Designing an antibody against a bacterial ferredoxin

The target is a bacterial ferredoxin, or possibly one domain of it: MTNMTHAHSHPDTCFTCAEACERCVTACLEMGDQDSKHHDLTLCIQLCRDCADICTLCGRLDARGSQFSKQFMQLCADVCEACATECEKHADHHAHCKACAEACRRCAEECRQMAN

The starting antibody Fv has a heavy chain (HC) and a light chain (LC), each numbered sequentially: VH: EVQLQQSGPELVQPGASVKISCKTSGYIEDVRFLHWVKQSHGKSLEWIGGINTRKGEASYKQSFKDKATLTVDKSSSTAYMELNSLTSEDSAVYYCATLTFDYWGQGTLVTVSA VL: DILLTQSPAILSVSPGERVSFSCRASQSVSDVLHWFQQRINGSPRLLIEYASKSASGIPSRFSGSGSGTDFTLTINSVESEDIADYYCQQSKSNPRTFGSGTKLEIK

Structure prediction before any mutation:
Amino acid sequence: MTNMTHAHSHPDTCFTCAEACERCVTACLEMGDQDSKHHDLTLCIQLCRDCADICTLCGRLDARGSQFSKQFMQLCADVCEACATECEKHADHHAHCKACAEACRRCAEECRQMAN
Amino acid sequence: EVQLQQSGPELVQPGASVKISCKTSGYIEDVRFLHWVKQSHGKSLEWIGGINTRKGEASYKQSFKDKATLTVDKSSSTAYMELNSLTSEDSAVYYCATLTFDYWGQGTLVTVSA
Amino acid sequence: DILLTQSPAILSVSPGERVSFSCRASQSVSDVLHWFQQRINGSPRLLIEYASKSASGIPSRFSGSGSGTDFTLTINSVESEDIADYYCQQSKSNPRTFGSGTKLEIK
């Protein structure tokens, strides 16, 4: 967030990642019967649900300046990496998986830098 | 797409300090993080540290903690690295790079003359 | 610190040949390993990110594979413009570390 006026806002990376994960879960569930023969989306759904929860909490801890924020960012980075890796397996066929993977990669990289 | 323009080559004496700049093509806050990397002649790349371009908080590899100081000037969209107490071992090309290392500056040659 | 060991130090091949570069990490970096090309007098150029994902604008002859500790960069058919040093780099943990590099020479 800049020191300038509030005329411009940058979405928080953690909350943006959580949103992308929720959209990905929803899209994957809607596709279950239509593409089940070619793609097993179970792990993608499971990891995106975990990632959405973890990123939401990470953003809240960072916003309140929690003494646990840096430690939690390390876990958040690990979960985002796992989620991104799984979503990338489906990215060529599922736009929401591609978007989720990209958001998770950005979030993981930022969390790792901020955790130190 | 981000462009990183670094300051030109430096020839300095041992014991002196040098300040290298890395100017971004857009608002530096939008880059979010910048890395600094050292490459001595004929050797691999070595990560020095990096800086959060929004908060101005820097992190360093332990071996560079007393050697390098990273700062950001948001008004000029420029990041800086200052190297102090220079020795011949500091002679190298120094790069700035974006968070995922997908964009790099052109490099700044620092030569510390004996 | 995570040590990245690249082998061999020098690869000498003819144009059109397939070449592979090896990178081994001292501990698991999962898939958070990237490959760079550096031509003489140039800045590093990202080729492959996250072990196997091609960076934007990279020719299809470049590919990457591996996970954990053992990684491979492959050029399917070497071209003269591929003369360069090649580095692996891990971003799993700080400090970020680079391999010692492999120099590609073309006969």
């Amino acid at each position: 967030m800049t020191n300038m006026t509030h005329a411009h806002s940058h979405p928080d990376t953690c909350f943006t990642c959580a949103e992308a994960c929720e959209r990905c879960v929803t899209a994957c569930l809607e596709m279950g019967d239509q593409d089940s023969k070619h793609h097993d989306l179970t792990l993608c759904i499971q990891l995106c649900r975990d990632c959405a929860d973890i990123c939401t909490l990470c953003g809240r801890l960072d916003a309140r300046g929690s003494q646990f924020s840096k430690q939690f960012m390390q876990l958040c980075a690990d979960v985002c990496e796992a989620c991104a890796t799984e979503c990338e397996k489906h990215a060529d066929h599922h736009a929401h998986c591609k978007a989720c993977a990209e958001a998770c990669r950005r979030c993981a990289e930022e969390c790792r830098q901020m955790a130190n | 797409e981000v462009q990183l323009q670094q300051s030109g080559p430096e020839l300095v004496q041992p014991g002196a300090s040098v300040k290298i700049s890395c100017k971004t093509s857009g608002y530096i806050e939008d880059v979010r993080f910048l890395h600094w990397v050292k490459q001595s002649h004929g050797k691999s790349l070595e990560w020095i540290g990096g800086i959060n371009t929004r908060k101005g908080e820097a992190s360093y590899k332990q071996s560079f903690k007393d050697k390098a100081t990273l700062t950001v000037d948001k008004s000029s969209s420029t990041a800086y690295m200052e190297l102090n107490s220079l020795t011949s071992e500091d002679s190298a090309v120094y790069y700035c790079a974006t968070l995922t290392f997908d964009y790099w500056g052109q490099g700044t040659l620092v030569t510390v003359s004996a | 610190d995570i040590l990245l060991t690249q082998s061999p130090a020098i690869l000498s091949v003819s144009p059109g040949e397939r070449v592979s570069f090896s990178c081994r990490a001292s501990q698991s970096v999962s898939d958070v390993l990237h490959w760079f090309q550096q031509r003489i007098n140039g800045s590093p150029r990202l080729l492959i990110e996250y072990a196997s994902k091609s960076a934007s604008g990279i020719p299809s002859r470049f590919s990457g594979s591996g996970s954990g500790t053992d990684f491979t960069l492959t050029i399917n058919s070497v071209e003269s413009e591929d003369i360069a040093d090649y580095y692996c780099q891990q971003s799993k943990s700080n400090p970020r570390t680079f391999g010692s590099g492999t120099k590609l020479e073309i006969k």

All structures and binding outcomes here are computed predictions, not laboratory measurements.

What happens with threonine in place of HC Ser59 and glutamate in place of LC Lys92? The calculation strongly disfavors this candidate and finds no reliable binding mode. HC Ser59 only grazes target Gln113, but LC Lys92 forms a salt bridge with target Glu81, despite lying near the target's positive Arg112. Glutamate may turn that attraction into repulsion.

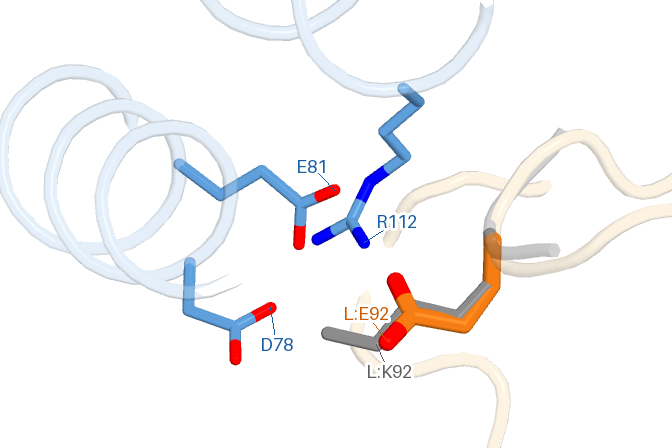
Glutamate in place of LC Lys92 near target Asp78, Glu81 and Arg112, with old side chains gray, new ones orange and target residues blue. In every panel, a dashed line is a polar contact in that particular model; the text follows the consensus of the predictions, so the two can differ.

How about histidine in place of HC Leu99 and aspartate in place of LC Tyr50? Predicted affinity decreases sharply, and the placement becomes uncertain. HC Leu99 rests against target Glu109 and Glu110, while LC Tyr50 lies along target Arg105 and hydrogen-bonds to Glu109. Aspartate lacks the ring's reach and could repel Glu109.

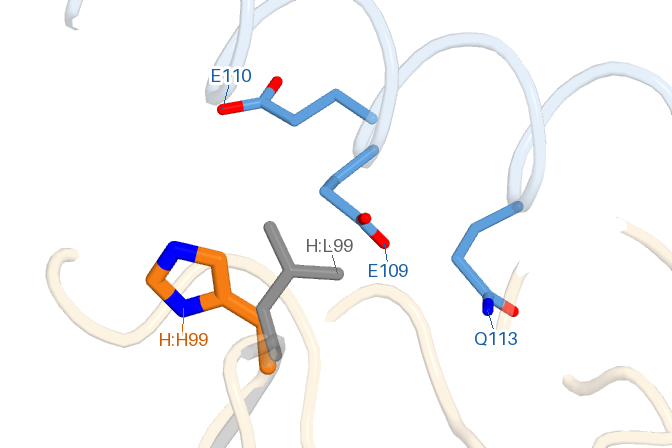
Histidine in place of HC Leu99, with target Glu109, Glu110 and Gln113.

Does isoleucine suit the site in place of both LC Val32 and LC Ser91? The pair is predicted to be very damaging, leaving no dependable structure. LC Val32 touches target Glu81, and LC Ser91 brushes target Glu109 and Arg112. Extra branched hydrocarbon may fit poorly among these charges.

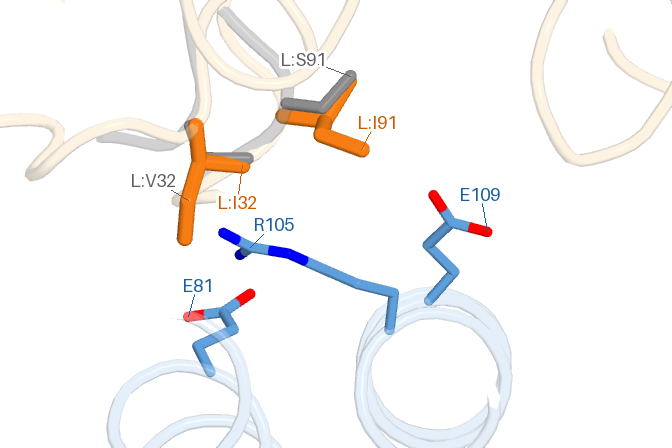
Isoleucines in place of LC Val32 and Ser91, with target Glu81, Arg105 and Glu109.

What about isoleucine in place of HC Phe33 and arginine in place of LC Ser91? Together they are predicted to stabilize the complex, making this the best design so far. HC Ile33 keeps the ring's contact with target Gln113. LC Arg91 reaches target Glu109 and forms a salt bridge, while LC Arg96 loses its own bridge to that residue. Hydrogen bonds also appear from HC Arg32 and Arg54 to the backbone of target Pro11 and His10, respectively, and from HC Ser59 to target Gln113. Either replacement could contribute.

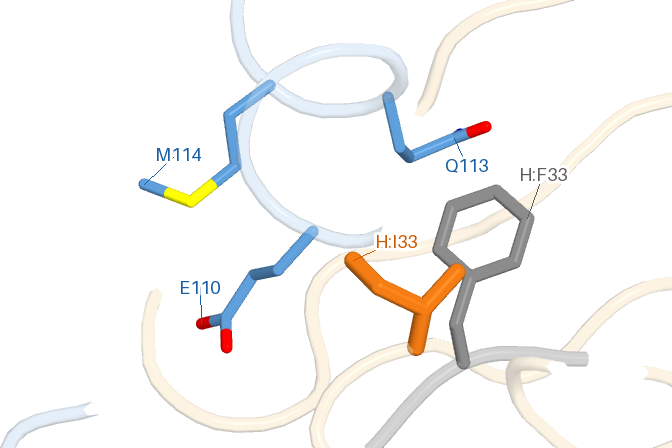
Isoleucine in place of HC Phe33, with target Glu110, Gln113 and Met114.

What follows from serine in place of HC Tyr27 and arginine in place of LC Asn94? They are predicted to be tolerated with little change, and are not kept. Neither residue at HC position 27 makes lasting contact. LC Arg94 trades contact with target Asn116 for hydrogen bonds to the backbone of target Gln113 and Ala115, but HC Arg54 loses its bond to target His10, perhaps offsetting the gain.

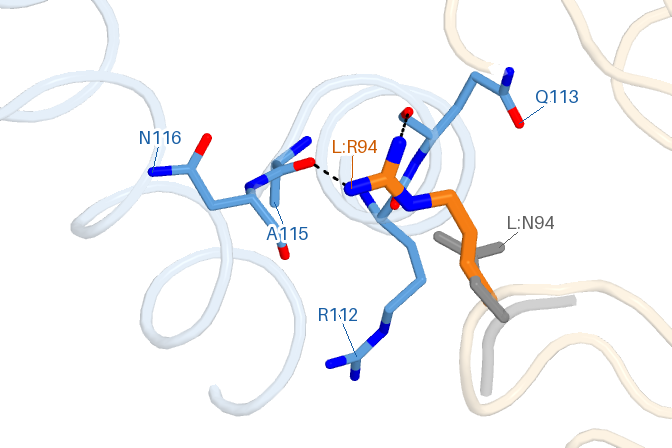
Arginine in place of LC Asn94, with target Arg112, Gln113, Ala115 and Asn116.

How does the design respond to serine in place of HC Asp30 and alanine in place of LC Arg91? Predicted affinity decreases. HC Ser30 gives up the hydrogen bond to target His10, and LC Ala91 cannot bridge to target Glu109. New hydrogen bonds from LC Ser30 to target Glu81 and LC His34 to target Glu109 apparently do not compensate.

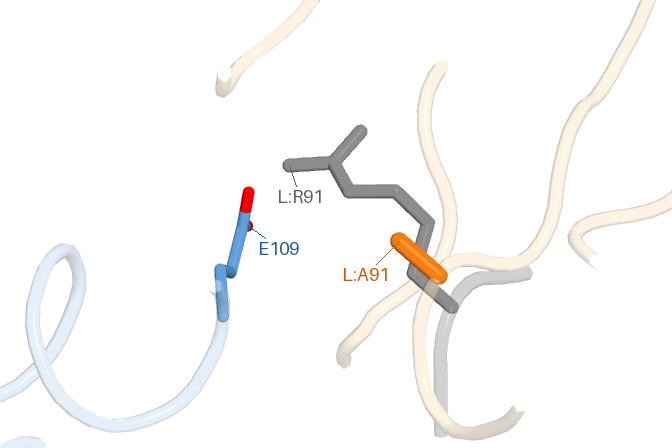
Alanine in place of LC Arg91, with target Glu109.

Now consider glutamine in place of HC Tyr27 and histidine in place of LC Arg96: what changes? The candidate is disfavored by the calculation, and the antibody sits differently. HC position 27 still has no steady partner. LC Arg96 hydrogen-bonds to target Gln113, which the shorter histidine scarcely reaches, though the shifted pose makes the cause hard to assign.

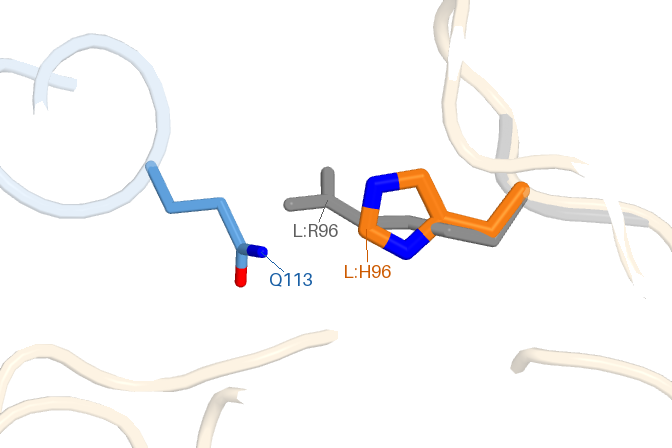
Histidine in place of LC Arg96, with target Gln113.

What comes of threonine in place of HC Glu29, asparagine in place of HC Arg32 and glutamate in place of LC Arg91? The set is predicted to destabilize the complex severely, with no trustworthy pose. HC Glu29 contacts target His10, and the HC and LC arginines pair with target Glu110 and Glu109, respectively. Both salt bridges become impossible, and LC Glu91 would probably face a like charge.

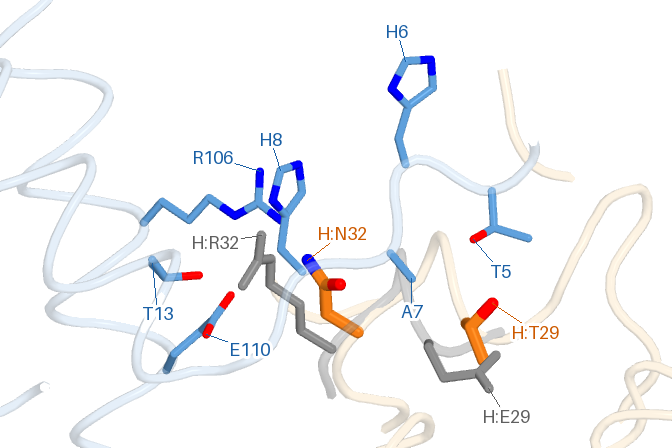
Asparagine in place of HC Arg32 and threonine in place of HC Glu29, with target His8, Thr13, Arg106 and Glu110.

And glutamine in place of HC Ile33, aspartate in place of LC Tyr50 and tyrosine in place of LC Lys92? Predicted affinity decreases steeply, and no convincing arrangement emerges. The replacements disturb the nonpolar contact with target Gln113, the ring against target Arg105 and the salt bridge to target Glu81. Any of these could matter.

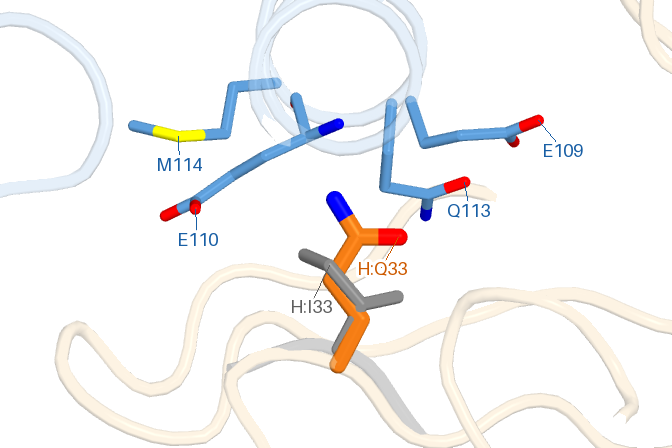
Glutamine in place of HC Ile33, with target Glu109, Glu110, Gln113 and Met114.

How does threonine in place of both HC Glu29 and HC Gly50 fare, with tyrosine in place of HC Leu99? The calculation heavily disfavors the combination and cannot place it with confidence. HC Gly50 hydrogen-bonds through its backbone to target Gln113, a close approach that a side chain might obstruct. Tyrosine may also crowd target Glu109 and Glu110.

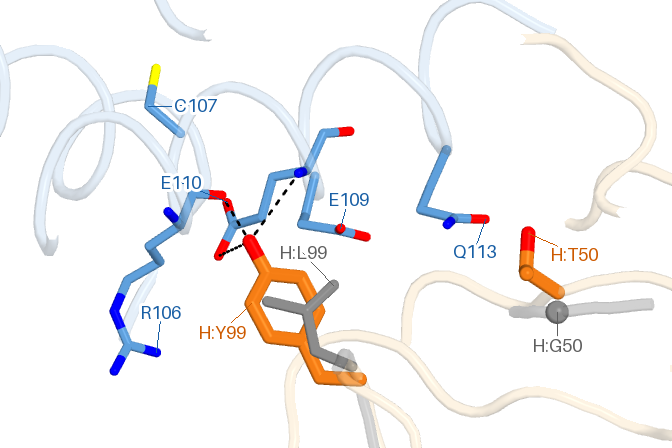
Tyrosine in place of HC Leu99 and threonine in place of HC Gly50, with target Arg106, Glu109, Glu110 and Gln113.

What is the effect of glutamine in place of LC Asp31 and arginine in place of LC Lys92? It is predicted to be highly damaging, with the binding mode unresolved. LC Asp31, although near target Glu88, hydrogen-bonds to target Thr85 and forms a salt bridge with target Arg105, which neutral glutamine cannot do. LC Arg92 keeps the positive charge but may fit less well between target Glu81 and Arg112.

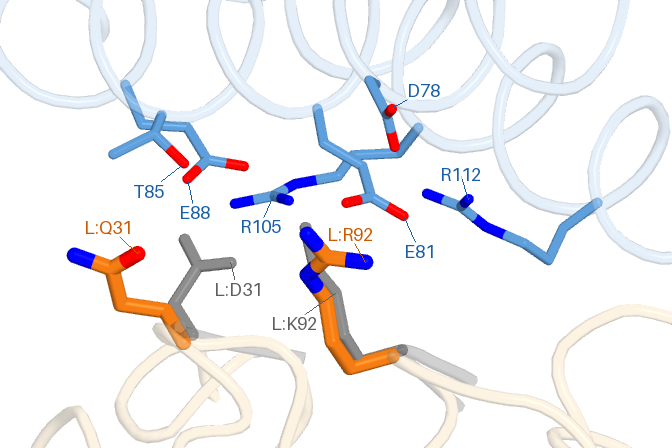
Arginine in place of LC Lys92 and glutamine in place of LC Asp31, with target Glu81, Thr85, Arg105 and Arg112.

Where do leucine in place of HC Asp30 and threonine in place of HC Ile33 lead? They are predicted to destabilize the complex greatly, and no firm pose results. Leucine's side chain cannot hydrogen-bond to target His10 as aspartate does, and threonine offers target Gln113 less nonpolar surface.

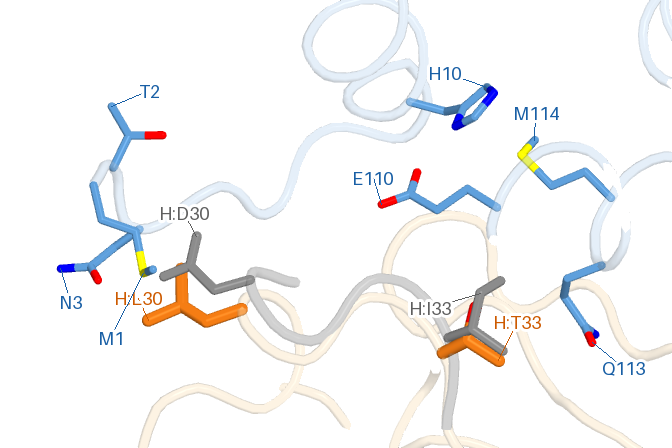
Threonine in place of HC Ile33 and leucine in place of HC Asp30, with target His10, Gln113 and Met114.

What if arginine goes in place of both HC Glu29 and HC Leu99, with proline in place of LC Arg96? Predicted affinity decreases drastically, leaving the pose in doubt. HC Arg99 might seem suited to target Glu109 and Glu110, but target Arg106 is also nearby. Proline removes the hydrogen bond to target Gln113 and may distort its loop, so the cause remains open.

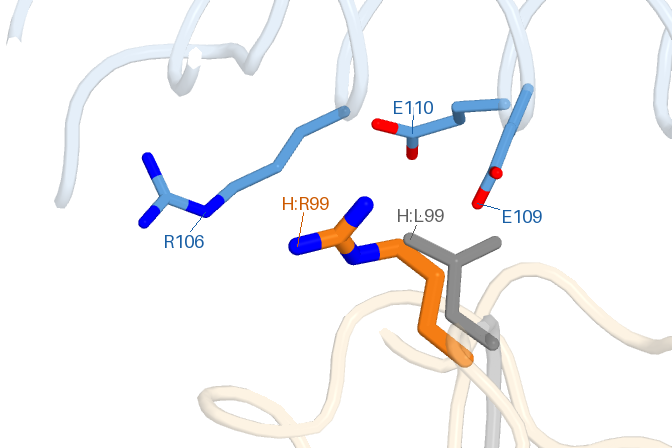
Arginine in place of HC Leu99, with target Arg106, Glu109 and Glu110.

How does phenylalanine do in place of both HC Tyr27 and HC Leu99? The calculation disfavors it. HC Phe27 just brushes target Met4, and HC Phe99 adds target Arg106 to leucine's contacts. However, HC Arg32 and Arg54 lose their hydrogen bonds to the target backbone, so the added bulk may nudge the interface out of position.

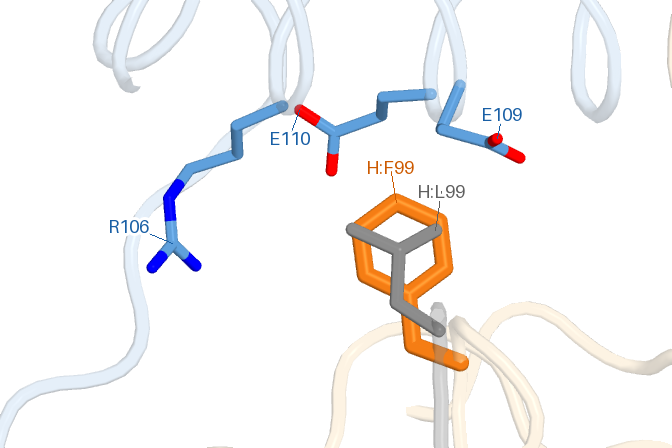
Phenylalanine in place of HC Leu99, with target Arg106, Glu109 and Glu110.

What results from glutamine in place of HC Arg32 and serine in place of HC Asn52? The pair is predicted to be advantageous and becomes the best design so far. HC Gln32 gives up the salt bridge to target Glu110 and the bond to Pro11, but hydrogen-bonds to target Thr13, Arg106 and Glu110. An amide both donates and accepts hydrogen bonds, which may suit these mixed charges. HC Ser52 settles against target Met114, which asparagine only grazes, and HC Glu57 joins it there.

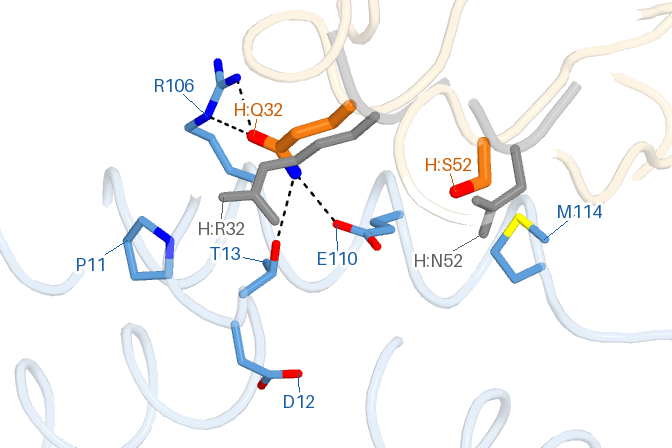
Glutamine in place of HC Arg32 and serine in place of HC Asn52, with target Thr13, Arg106, Glu110 and Met114.

And what of tryptophan in place of HC Tyr27, leucine in place of LC Asn94 and serine in place of LC Arg96? Predicted affinity increases, and all are kept. HC Tyr27 by now touches target His8, and the broader tryptophan also covers target Met4 and His6. LC Leu94 exchanges a hydrogen bond to the backbone of target Arg112 for contact with target Gln113 and Asn116. LC Ser96 abandons arginine's bonds to target Glu109 and Gln113, but LC Arg91 still pairs with that glutamate and HC Ser59 bonds to that glutamine, perhaps making the loss affordable.

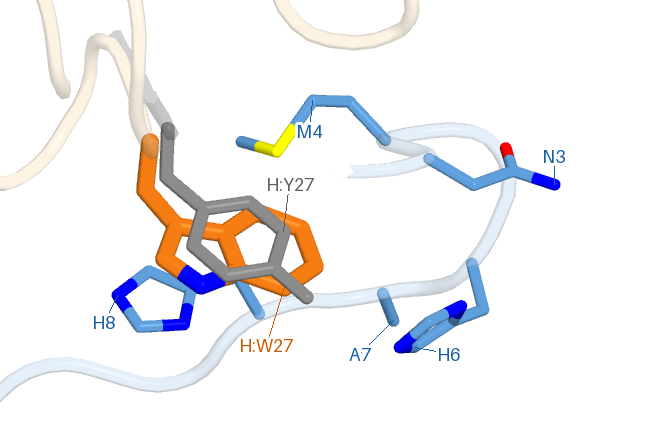
Tryptophan in place of HC Tyr27, with target Met4, His6 and His8.

This candidate is the best overall, with a confidently modelled interface and predicted binding far better than at the start: VH: EVQLQQSGPELVQPGASVKISCKTSGWIEDVQILHWVKQSHGKSLEWIGGISTRKGEASYKQSFKDKATLTVDKSSSTAYMELNSLTSEDSAVYYCATLTFDYWGQGTLVTVSA VL: DILLTQSPAILSVSPGERVSFSCRASQSVSDVLHWFQQRINGSPRLLIEYASKSASGIPSRFSGSGSGTDFTLTINSVESEDIADYYCQQRKSLPSTFGSGTKLEIK

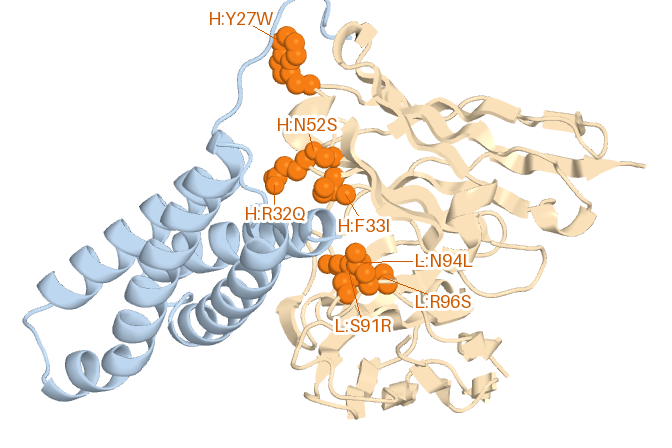
The final complex, with the target pale blue, the binder pale orange and side chains that differ from the start as orange spheres.

What, then, does this target want? Since replacements always come in groups, individual preferences are inferences. On the target's helices, the predictions favor matched charges: LC Arg91 for target Glu109, LC Lys92 for target Glu81, LC Asp31 for target Arg105, and HC Lys55 and Glu57 for target Asp62 and Lys70. They favor neutral HC Gln32 between target Arg106 and Glu110, with LC Tyr50 and HC Leu99 flanking target Glu109.

Around target Gln113 and Met114, they favor aliphatic HC Ile33 and LC Leu94 alongside small HC Gly50 and Ser52. The target's histidine-rich N-terminal loop appears to suit a broad ring at HC position 27 and hydrogen bonds from HC Asp30 and Arg54. The predictions argue against acids at LC positions 50, 91 and 92, rings or arginine at HC position 99, and polar residues at HC position 33.